A nanobody against a DUF6881 domain-containing protein from Caulobacteraceae

The surface covered by the nanobody combined an acidic, partly hydrophobic loop, neighbouring helices and a tail bearing aromatic side chains. It belonged to a DUF6881 domain-containing protein from Caulobacteraceae, and the sequence shown may be just one domain.

Target: MRYVRARWPELEVPEGQPLWLLYELDDAADAVTRSVDLFPDGSVARNSIEIEERNGTPCPSLIDLSLAEGFADADLIEISSAEFEAAWAKGMDRPFWSAG

Starting nanobody: QVQLVESGGGSVQAGGSLRLSCAASGRTFSRLLMAWFRQAPGKERENVAVITARGRRIYYAESVKGRFTISRDNAKNTVYLQMNSLKPEDTAVYYCAALDELDLLISYNPEYAYWGQGTQVTVSS

Predicted starting complex, target first:
Amino acid sequence: MRYVRARWPELEVPEGQPLWLLYELDDAADAVTRSVDLFPDGSVARNSIEIEERNGTPCPSLIDLSLAEGFADADLIEISSAEFEAAWAKGMDRPFWSAG
Amino acid sequence: QVQLVESGGGSVQAGGSLRLSCAASGRTFSRLLMAWFRQAPGKERENVAVITARGRRIYYAESVKGRFTISRDNAKNTVYLQMNSLKPEDTAVYYCAALDELDLLISYNPEYAYWGQGTQVTVSS
């Protein structure tokens, strides 16, 4: 597993969008497996496919693109597993997108 | 920009089948999460089925599970909805919708950006 963070790409963060986006990457599966969103107001949300399905969401929101395509234009900063897990532990379980 | 055009709607008796198609224009079809929605008279529009860009995840509304099948052909820029065992309550205008999966990486709660004009499906008793 690799752990990364990215900042919202524009200087001004739109209402309701995260300032920092943290990802757990599985290079063998070519997939994002978990995410943590850090909001400007200090709130933290977390997501995974299990969280999406447990809440009865019709479609999990984690991407179905290759990591190369999904992150081609992203300025990724590597972080430790400990940093990721600390943010994950603070997160509220919620899907960050609904299909319907 | 992406434009979506539905086809394959029509009238059928209960128990029958129809296959809807949604043709997409544009270069980004292989990045698009595709969905079918429907809206019956006097009801809110509801999600029917979703297929992710590479097809690794597929979801159905409970009311259609086991009867409807969503699929996609990325070489033809087309998504399909095979509707079997149709019931009168499936009568609705069916809409194809899409969003760019890059938006799922960076946007919290993104919306479907592209919508077709709809195709009518009528199921009679």
């Amino acid at each position: 597993m690799r752990y990364v963070r990215a900042r919202w790409p524009e200087l001004e963060v739109p209402e309701g969008q995260p300032l920092w986006l943290l990802y757990e990457l599985d290079d063998a599966a070519d997939a994002v497996t978990r995410s943590v969103d850090l909001f400007p107001d200090g709130s933290v949300a977390r997501n995974s496919i299990e969280i999406e399905e447990r809440n009865g969401t019709p479609c999990p929101s984690l991407i179905d693109l290759s990591l190369a395509e999904g992150f081609a234009d992203a300025d990724l900063i590597e972080i430790s597993s400990a940093e990721f897990e600390a943010a994950w532990a603070k997160g509220m379980d919620r899907p960050f997108w609904s299909a319907g | 920009q992406v434009q979506l055009v539905e086809s394959g709607g029509g009238s059928v008796q209960a128990g029958g089948s129809l296959r809807l198609s949604c043709a997409a224009s544009g270069r980004t079809f292989s990045r698009l999460l595709m969905a079918w929605f429907r809206q019956a008279p006097g009801k809110e529009r509801e999600n029917v089925a979703v297929i992710t860009a590479r097809g690794r995840r597929i979801y159905y509304a409970e009311s259609v599970k086991g009867r409807f099948t969503i699929s996609r052909d990325n070489a033809k820029n087309t998504v399909y909805l095979q509707m079997n065992s149709l019931k009168p309550e499936d009568t609705a205008v069916y809409y194809c919708a899409a969003l760019d999966e890059l938006d799922l990486l960076i946007s919290y709660n993104p919306e479907y950006a592209y919508w077709g004009q709809g195709t009518q499906v009528t199921v009679s008793s």

All structures and effects described here came from computation, and none was measured. Residues are numbered sequentially along each chain, without an antibody numbering scheme, and every mutation was in the binder. Each round was built on and compared with the running best, initially the starting nanobody.

1. G55L with L102P was predicted to destabilize the complex severely and was discarded. In CDR2, the G55 backbone had hydrogen-bonded to target D64, while L102 in CDR3 had rested against target L65 and G70. The variant had no reliable pose. Either replacement could have disturbed its loop, since glycine is unusually flexible and proline unusually rigid.

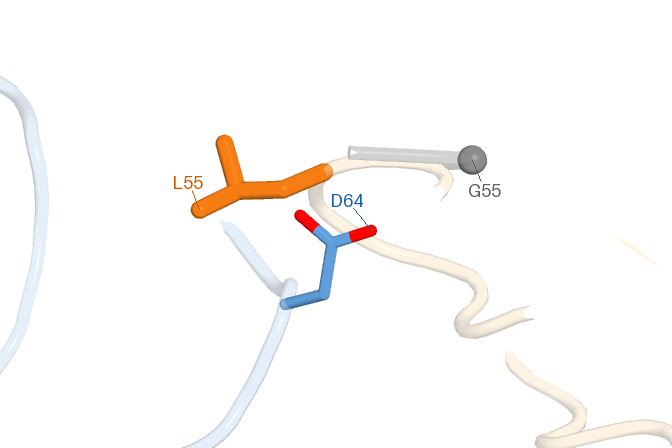
G55L near target D64, overlaid on the earlier pose, with the old side chain gray, the new one orange and target residues blue. The close-ups each come from a single predicted structure, whose polar contacts are dashed; some don't hold up in repeat predictions, and the text doesn't count them.

2. L102I with I106P performed about equally in silico, and neither was kept. I102 retained target G70 but lost L65. In CDR3, I106 had only grazed the target, whereas proline packed against target W8 and P9. Binder L104 also reached target I63. Gains and losses may have cancelled.

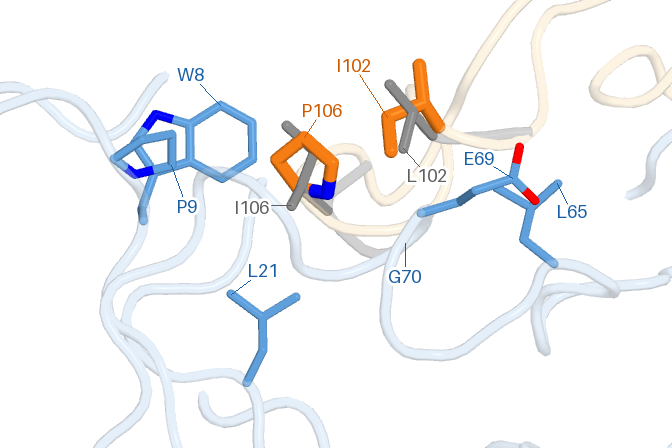
I106P and L102I with target W8, P9, L65 and G70.

3. L102A with I106F left predicted stability essentially unchanged and was set aside. Alanine gave up the leucine's packing and merely brushed target L65, while phenylalanine spread across target A6, W8, P9, L21 and A74. This hydrophobic patch evidently had room for a ring, which perhaps offset the smaller residue at 102.

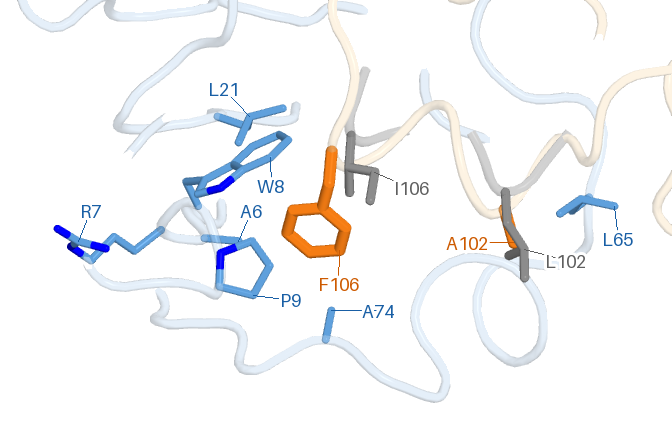
I106F and L102A with target A6, W8, P9, L21, L65 and A74.

4. G55Q with P110L was predicted to stabilize the complex and became the running best. Q55 scarcely met target D64, losing the backbone hydrogen bond, but L110 in CDR3 added target F96 to the proline's contact with W97. The pose shifted, and binder R54 exchanged its salt bridge with target D30 for one with E69. Leucine against aromatic rings was a plausible benefit, although neither mutation was tested alone.

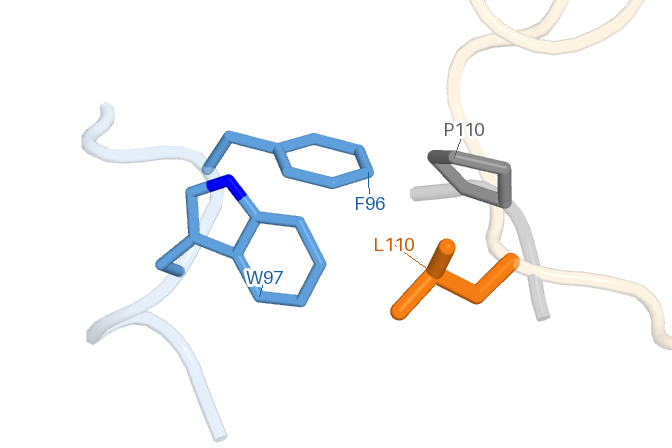
P110L with target F96 and W97.

5. L104S underperformed in silico and was dropped. This CDR3 leucine had packed against target F96, whereas serine only skimmed S61, F96 and W97. Binder L110 lost its hold on target F96 too. A small polar side chain probably left the aromatic surface poorly covered.

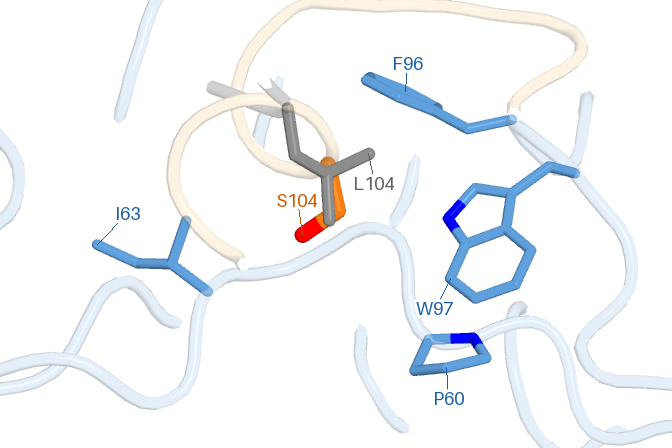
L104S with target P60, I63, F96 and W97.

6. R54N with R56V was predicted to destabilize the complex greatly and was rejected. Both CDR2 arginines had packed on target D64 and hydrogen-bonded to it through their backbones, and R54 had paired with target E69. No dependable pose remained. Removing two positive charges beside an acidic loop was a likely cause.

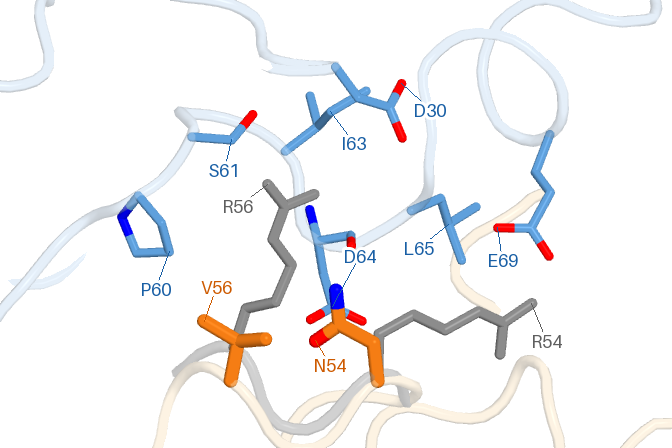
R54N and R56V, overlaid on the earlier pose, with target D30, P60, D64 and E69.

7. R31V with N109Y underperformed the running best in silico and was not retained. Valine in CDR1 preserved the arginine's packing on target L65. In CDR3, tyrosine hardly engaged target G16, Q17 or F96, much as asparagine had hardly engaged Q17. Binder L104 lost target F96, but the contacts identified no clear culprit.

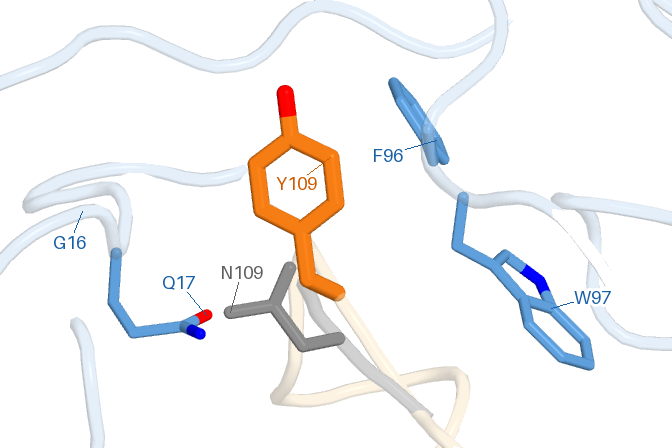
N109Y with target G16, Q17, F96 and W97.

8. R54I with Y108E fell far below the running best in silico and was discarded. The mutations removed the arginine that paired with target E69 and a CDR3 tyrosine that packed on target F39 and R94 and hydrogen-bonded to R94. The variant could not be placed with confidence. Both changes made the binder more negative, which probably suited this acidic target poorly.

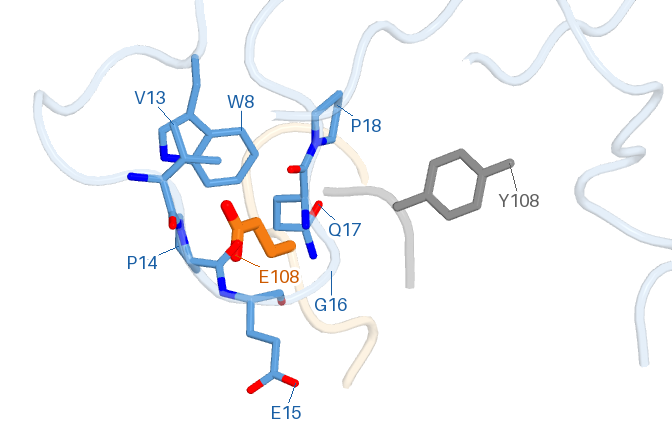
Y108E, overlaid on the earlier pose, with target W8, E15, Q17 and P18.

9. For T52N with L104Y, the prediction was strong destabilization, and both were dropped. T52 in CDR2 had hydrogen-bonded to target D64, and L104 had lain against target F96. No trustworthy pose emerged. Asparagine may have misplaced the hydrogen bond, or tyrosine may have crowded the interface.

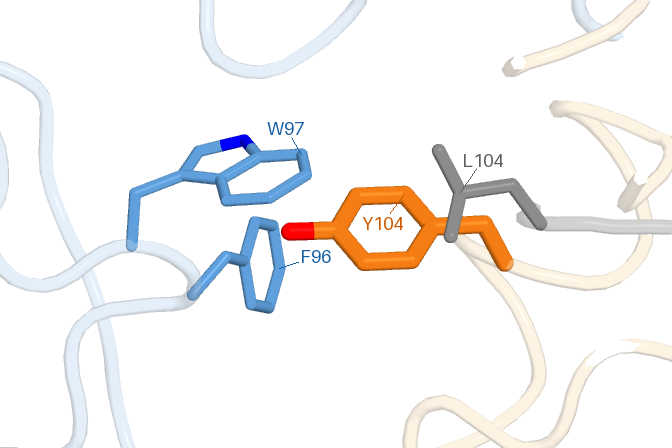
L104Y with target F96 and W97.

10. Y108A with L110F underperformed in silico and was not carried forward. Alanine kept the backbone hydrogen bond to target Q17 and contact with F39, but lost both packing and hydrogen bonding with R94. F110 touched target F96 and W97, as leucine had. The missing tyrosine ring seemed the likelier cost, though it was not isolated.

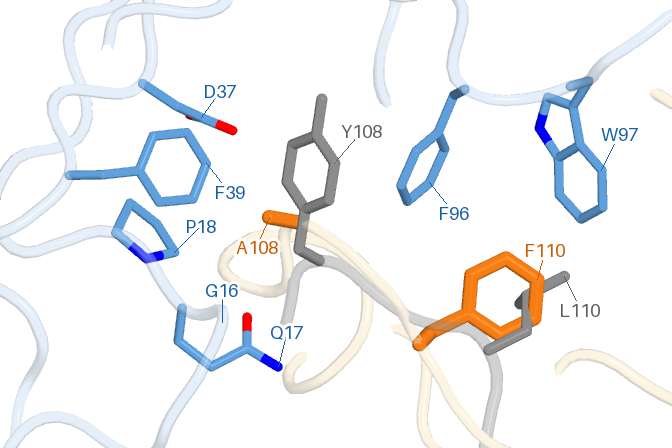
Y108A and L110F with target Q17, F39, F96 and W97.

11. L105V was predicted to destabilize the complex, so leucine stayed. In CDR3, valine kept target I63 and added G70, F71 and a backbone hydrogen bond to Y23. However, binder Y108 lost its packing on target F39 and its hydrogen bond to R94. The local gains may have come at the expense of the rest of the loop.

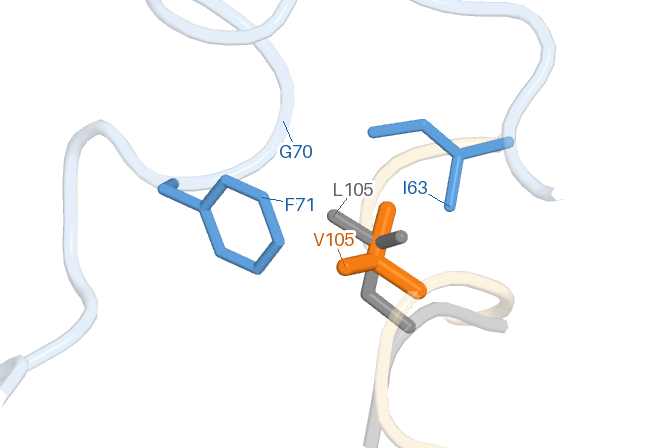
L105V with target I63, G70 and F71.

12. S107P with Y112W outperformed the running best in silico and replaced it. In CDR3, S107 had only grazed target Q17 and Y112 had lacked a steady partner. Now P107 packed on target F96, while W112 covered target W97 and A99 and hydrogen-bonded to the A99 backbone. The pose shifted, with binder R31 replacing R54 as the partner of target E69. A stiffer loop and a broader ring could each have helped.

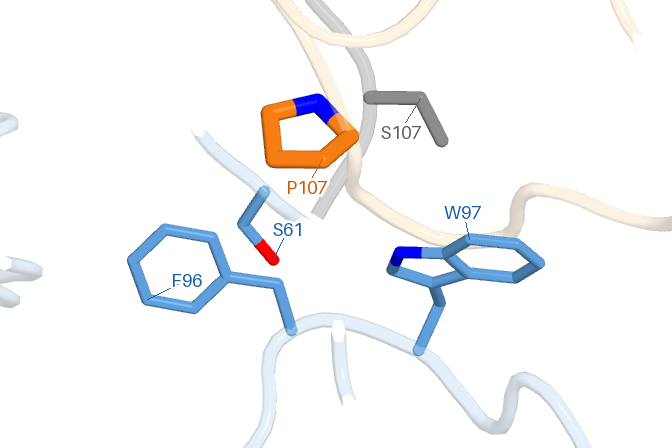
S107P with target S61, F96 and W97, the old binder overlaid on the new pose.

13. T52N with L105Q underperformed badly in silico and was rejected. T52 had still bonded to target D64, and L105 had nestled among target Y23, I63 and F71. The variant had no credible pose. A polar amide probably fitted that hydrophobic site poorly, but T52N, shared with round 9, could also have been responsible.

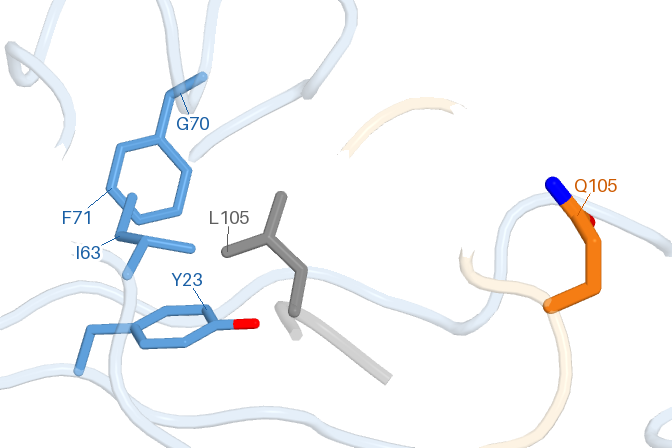
L105Q, overlaid on the earlier pose, with target Y23, I63, G70 and F71.

14. I106P, this time alone, was predicted to stabilize the complex and joined the running best. Isoleucine had packed only on target W8, whereas proline reached W8, P9 and L21. Binder P107 moved from target F96 to W8, and binder Y108 gained target W8 and L21. Consecutive prolines may have shaped the loop to this patch. In round 2, the accompanying L102I or the different background may have hidden the benefit.

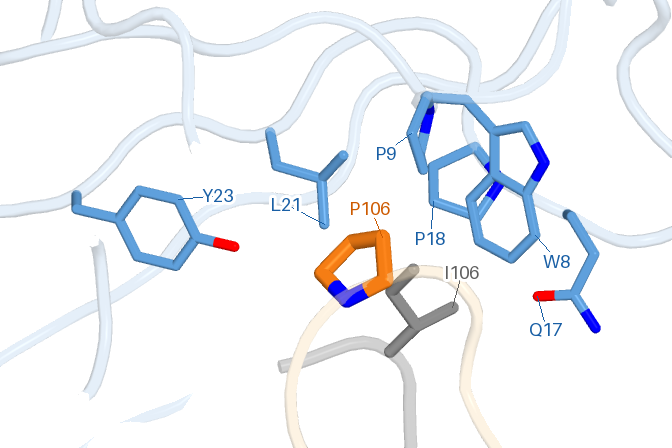
I106P with target W8, P9, P18 and L21.

15. Y59S underperformed in silico, and tyrosine was retained. The CDR2 ring had spanned target E52, E53 and P58, but serine reached only P58. Binder R56 also lost its salt bridge to target D64, suggesting that the ring helped to seat the whole loop.

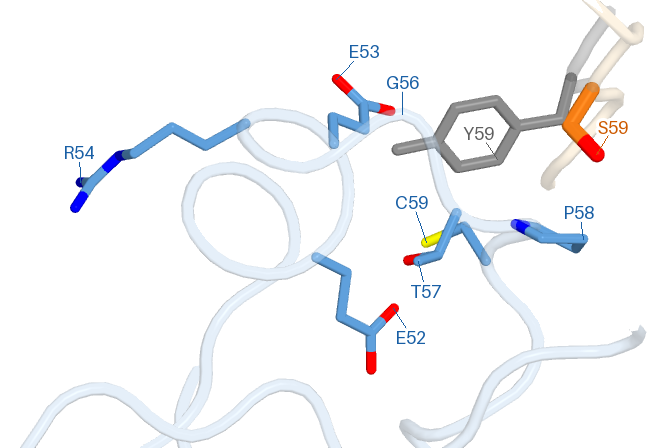
Y59S with target E52, E53 and P58.

16. R56Y with L104V was predicted to destabilize the complex sharply and was discarded. R56 had formed a salt bridge with target D64 and a hydrogen bond to the target A29 backbone, while L104 had packed on target S61, I63 and W97. No pose could be assigned reliably. Lost charge and a shorter hydrophobic reach were both plausible causes.

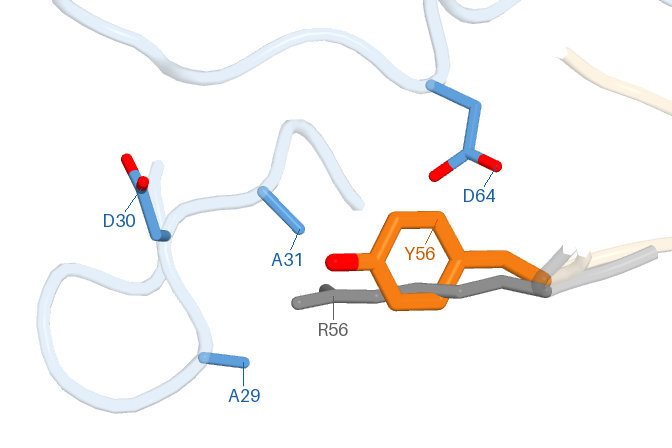
R56Y, overlaid on the earlier pose, with target A29, D30 and D64.

17. Q55Y alone underperformed by a wide margin in silico and was dropped. By this stage the Q55 backbone was hydrogen-bonded to target D64, and with tyrosine no convincing pose was found. Since glycine and glutamine had both been accommodated, an aromatic ring may have been too bulky for this turn.

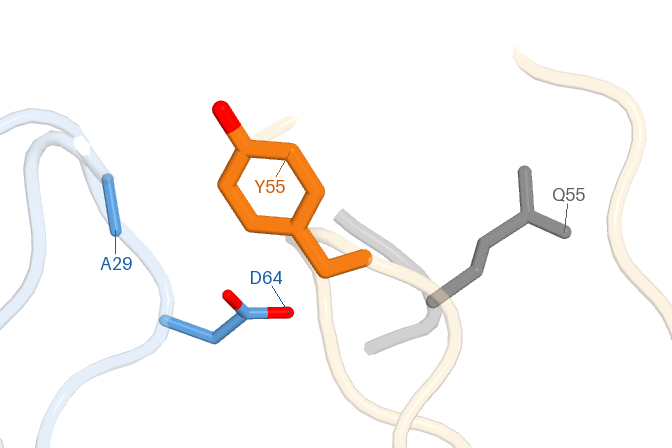
Q55Y, overlaid on the earlier pose, with target A29 and D64.

18. R56K with P107L brought a large predicted destabilization and was not kept. Lysine touched target P60 and bonded to the D64 backbone, but lost the arginine's D64 salt bridge and A29 hydrogen bond. L107 gave up the proline's packing on target W8 and P9. In the shifted pose, binder R54 traded its salt bridges with target D30 and D64 for one with E69. Preserving charge did not suffice, although the lost proline may have shared the blame.

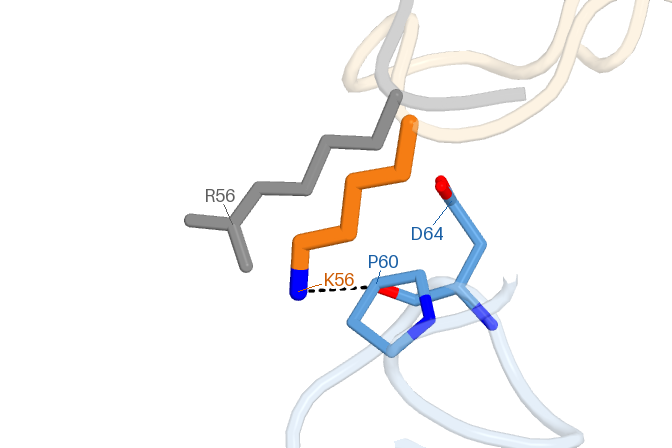
R56K with target P60 and D64, the old binder overlaid on the new pose.

19. L33V underperformed in silico and was rejected. The CDR1 leucine had packed against target P60, which valine scarcely reached. Binder R54 also lost a hydrogen bond to the target D64 backbone, and binder Y108 lost target L21. The shorter side chain apparently loosened the fit beyond its own site.

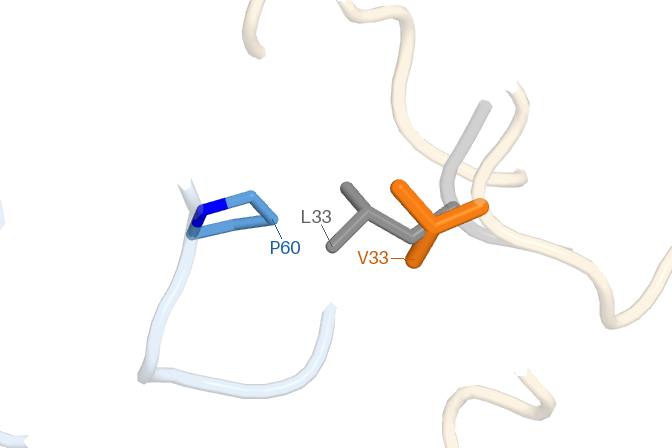
L33V with target P60.

The best design overall came from round 14 and carried G55Q, I106P, S107P, P110L and Y112W. It far outperformed the starting nanobody in silico, and its interface was predicted with confidence.

Final nanobody: QVQLVESGGGSVQAGGSLRLSCAASGRTFSRLLMAWFRQAPGKERENVAVITARQRRIYYAESVKGRFTISRDNAKNTVYLQMNSLKPEDTAVYYCAALDELDLLPPYNLEWAYWGQGTQVTVSS

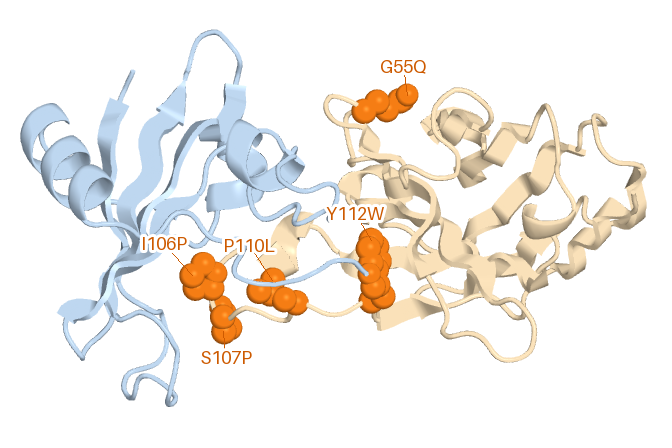
The final complex, with the target pale blue, the binder pale orange and side chains that differ from the start as orange spheres.

On the acidic side of this target, the predictions favored a network centred on target D64. Binder T52 supplied a hydrogen bond, R54 and R56 supplied salt bridges, and the backbone at 54 to 56 added further hydrogen bonds. Binder R31 and R57 paired with target E69 and E52, respectively, while binder Y59 laid its ring against target E52, E53 and P58.

On the hydrophobic side, they favored leucine at binder 33 for target P60, at 104 for I63 and W97, at 105 for Y23, I63 and F71, and at 110 for F96 and W97. Binder prolines 106 and 107 and Y108 gathered around target W8, and binder W112 met target A99.

The predictions argued against shortening the binder side chains at 33, 59, 104 or 105 and against tyrosine at 55. Replacing T52, R54, R56 or Y108 also appeared unfavorable, although those changes were only ever tested alongside another mutation.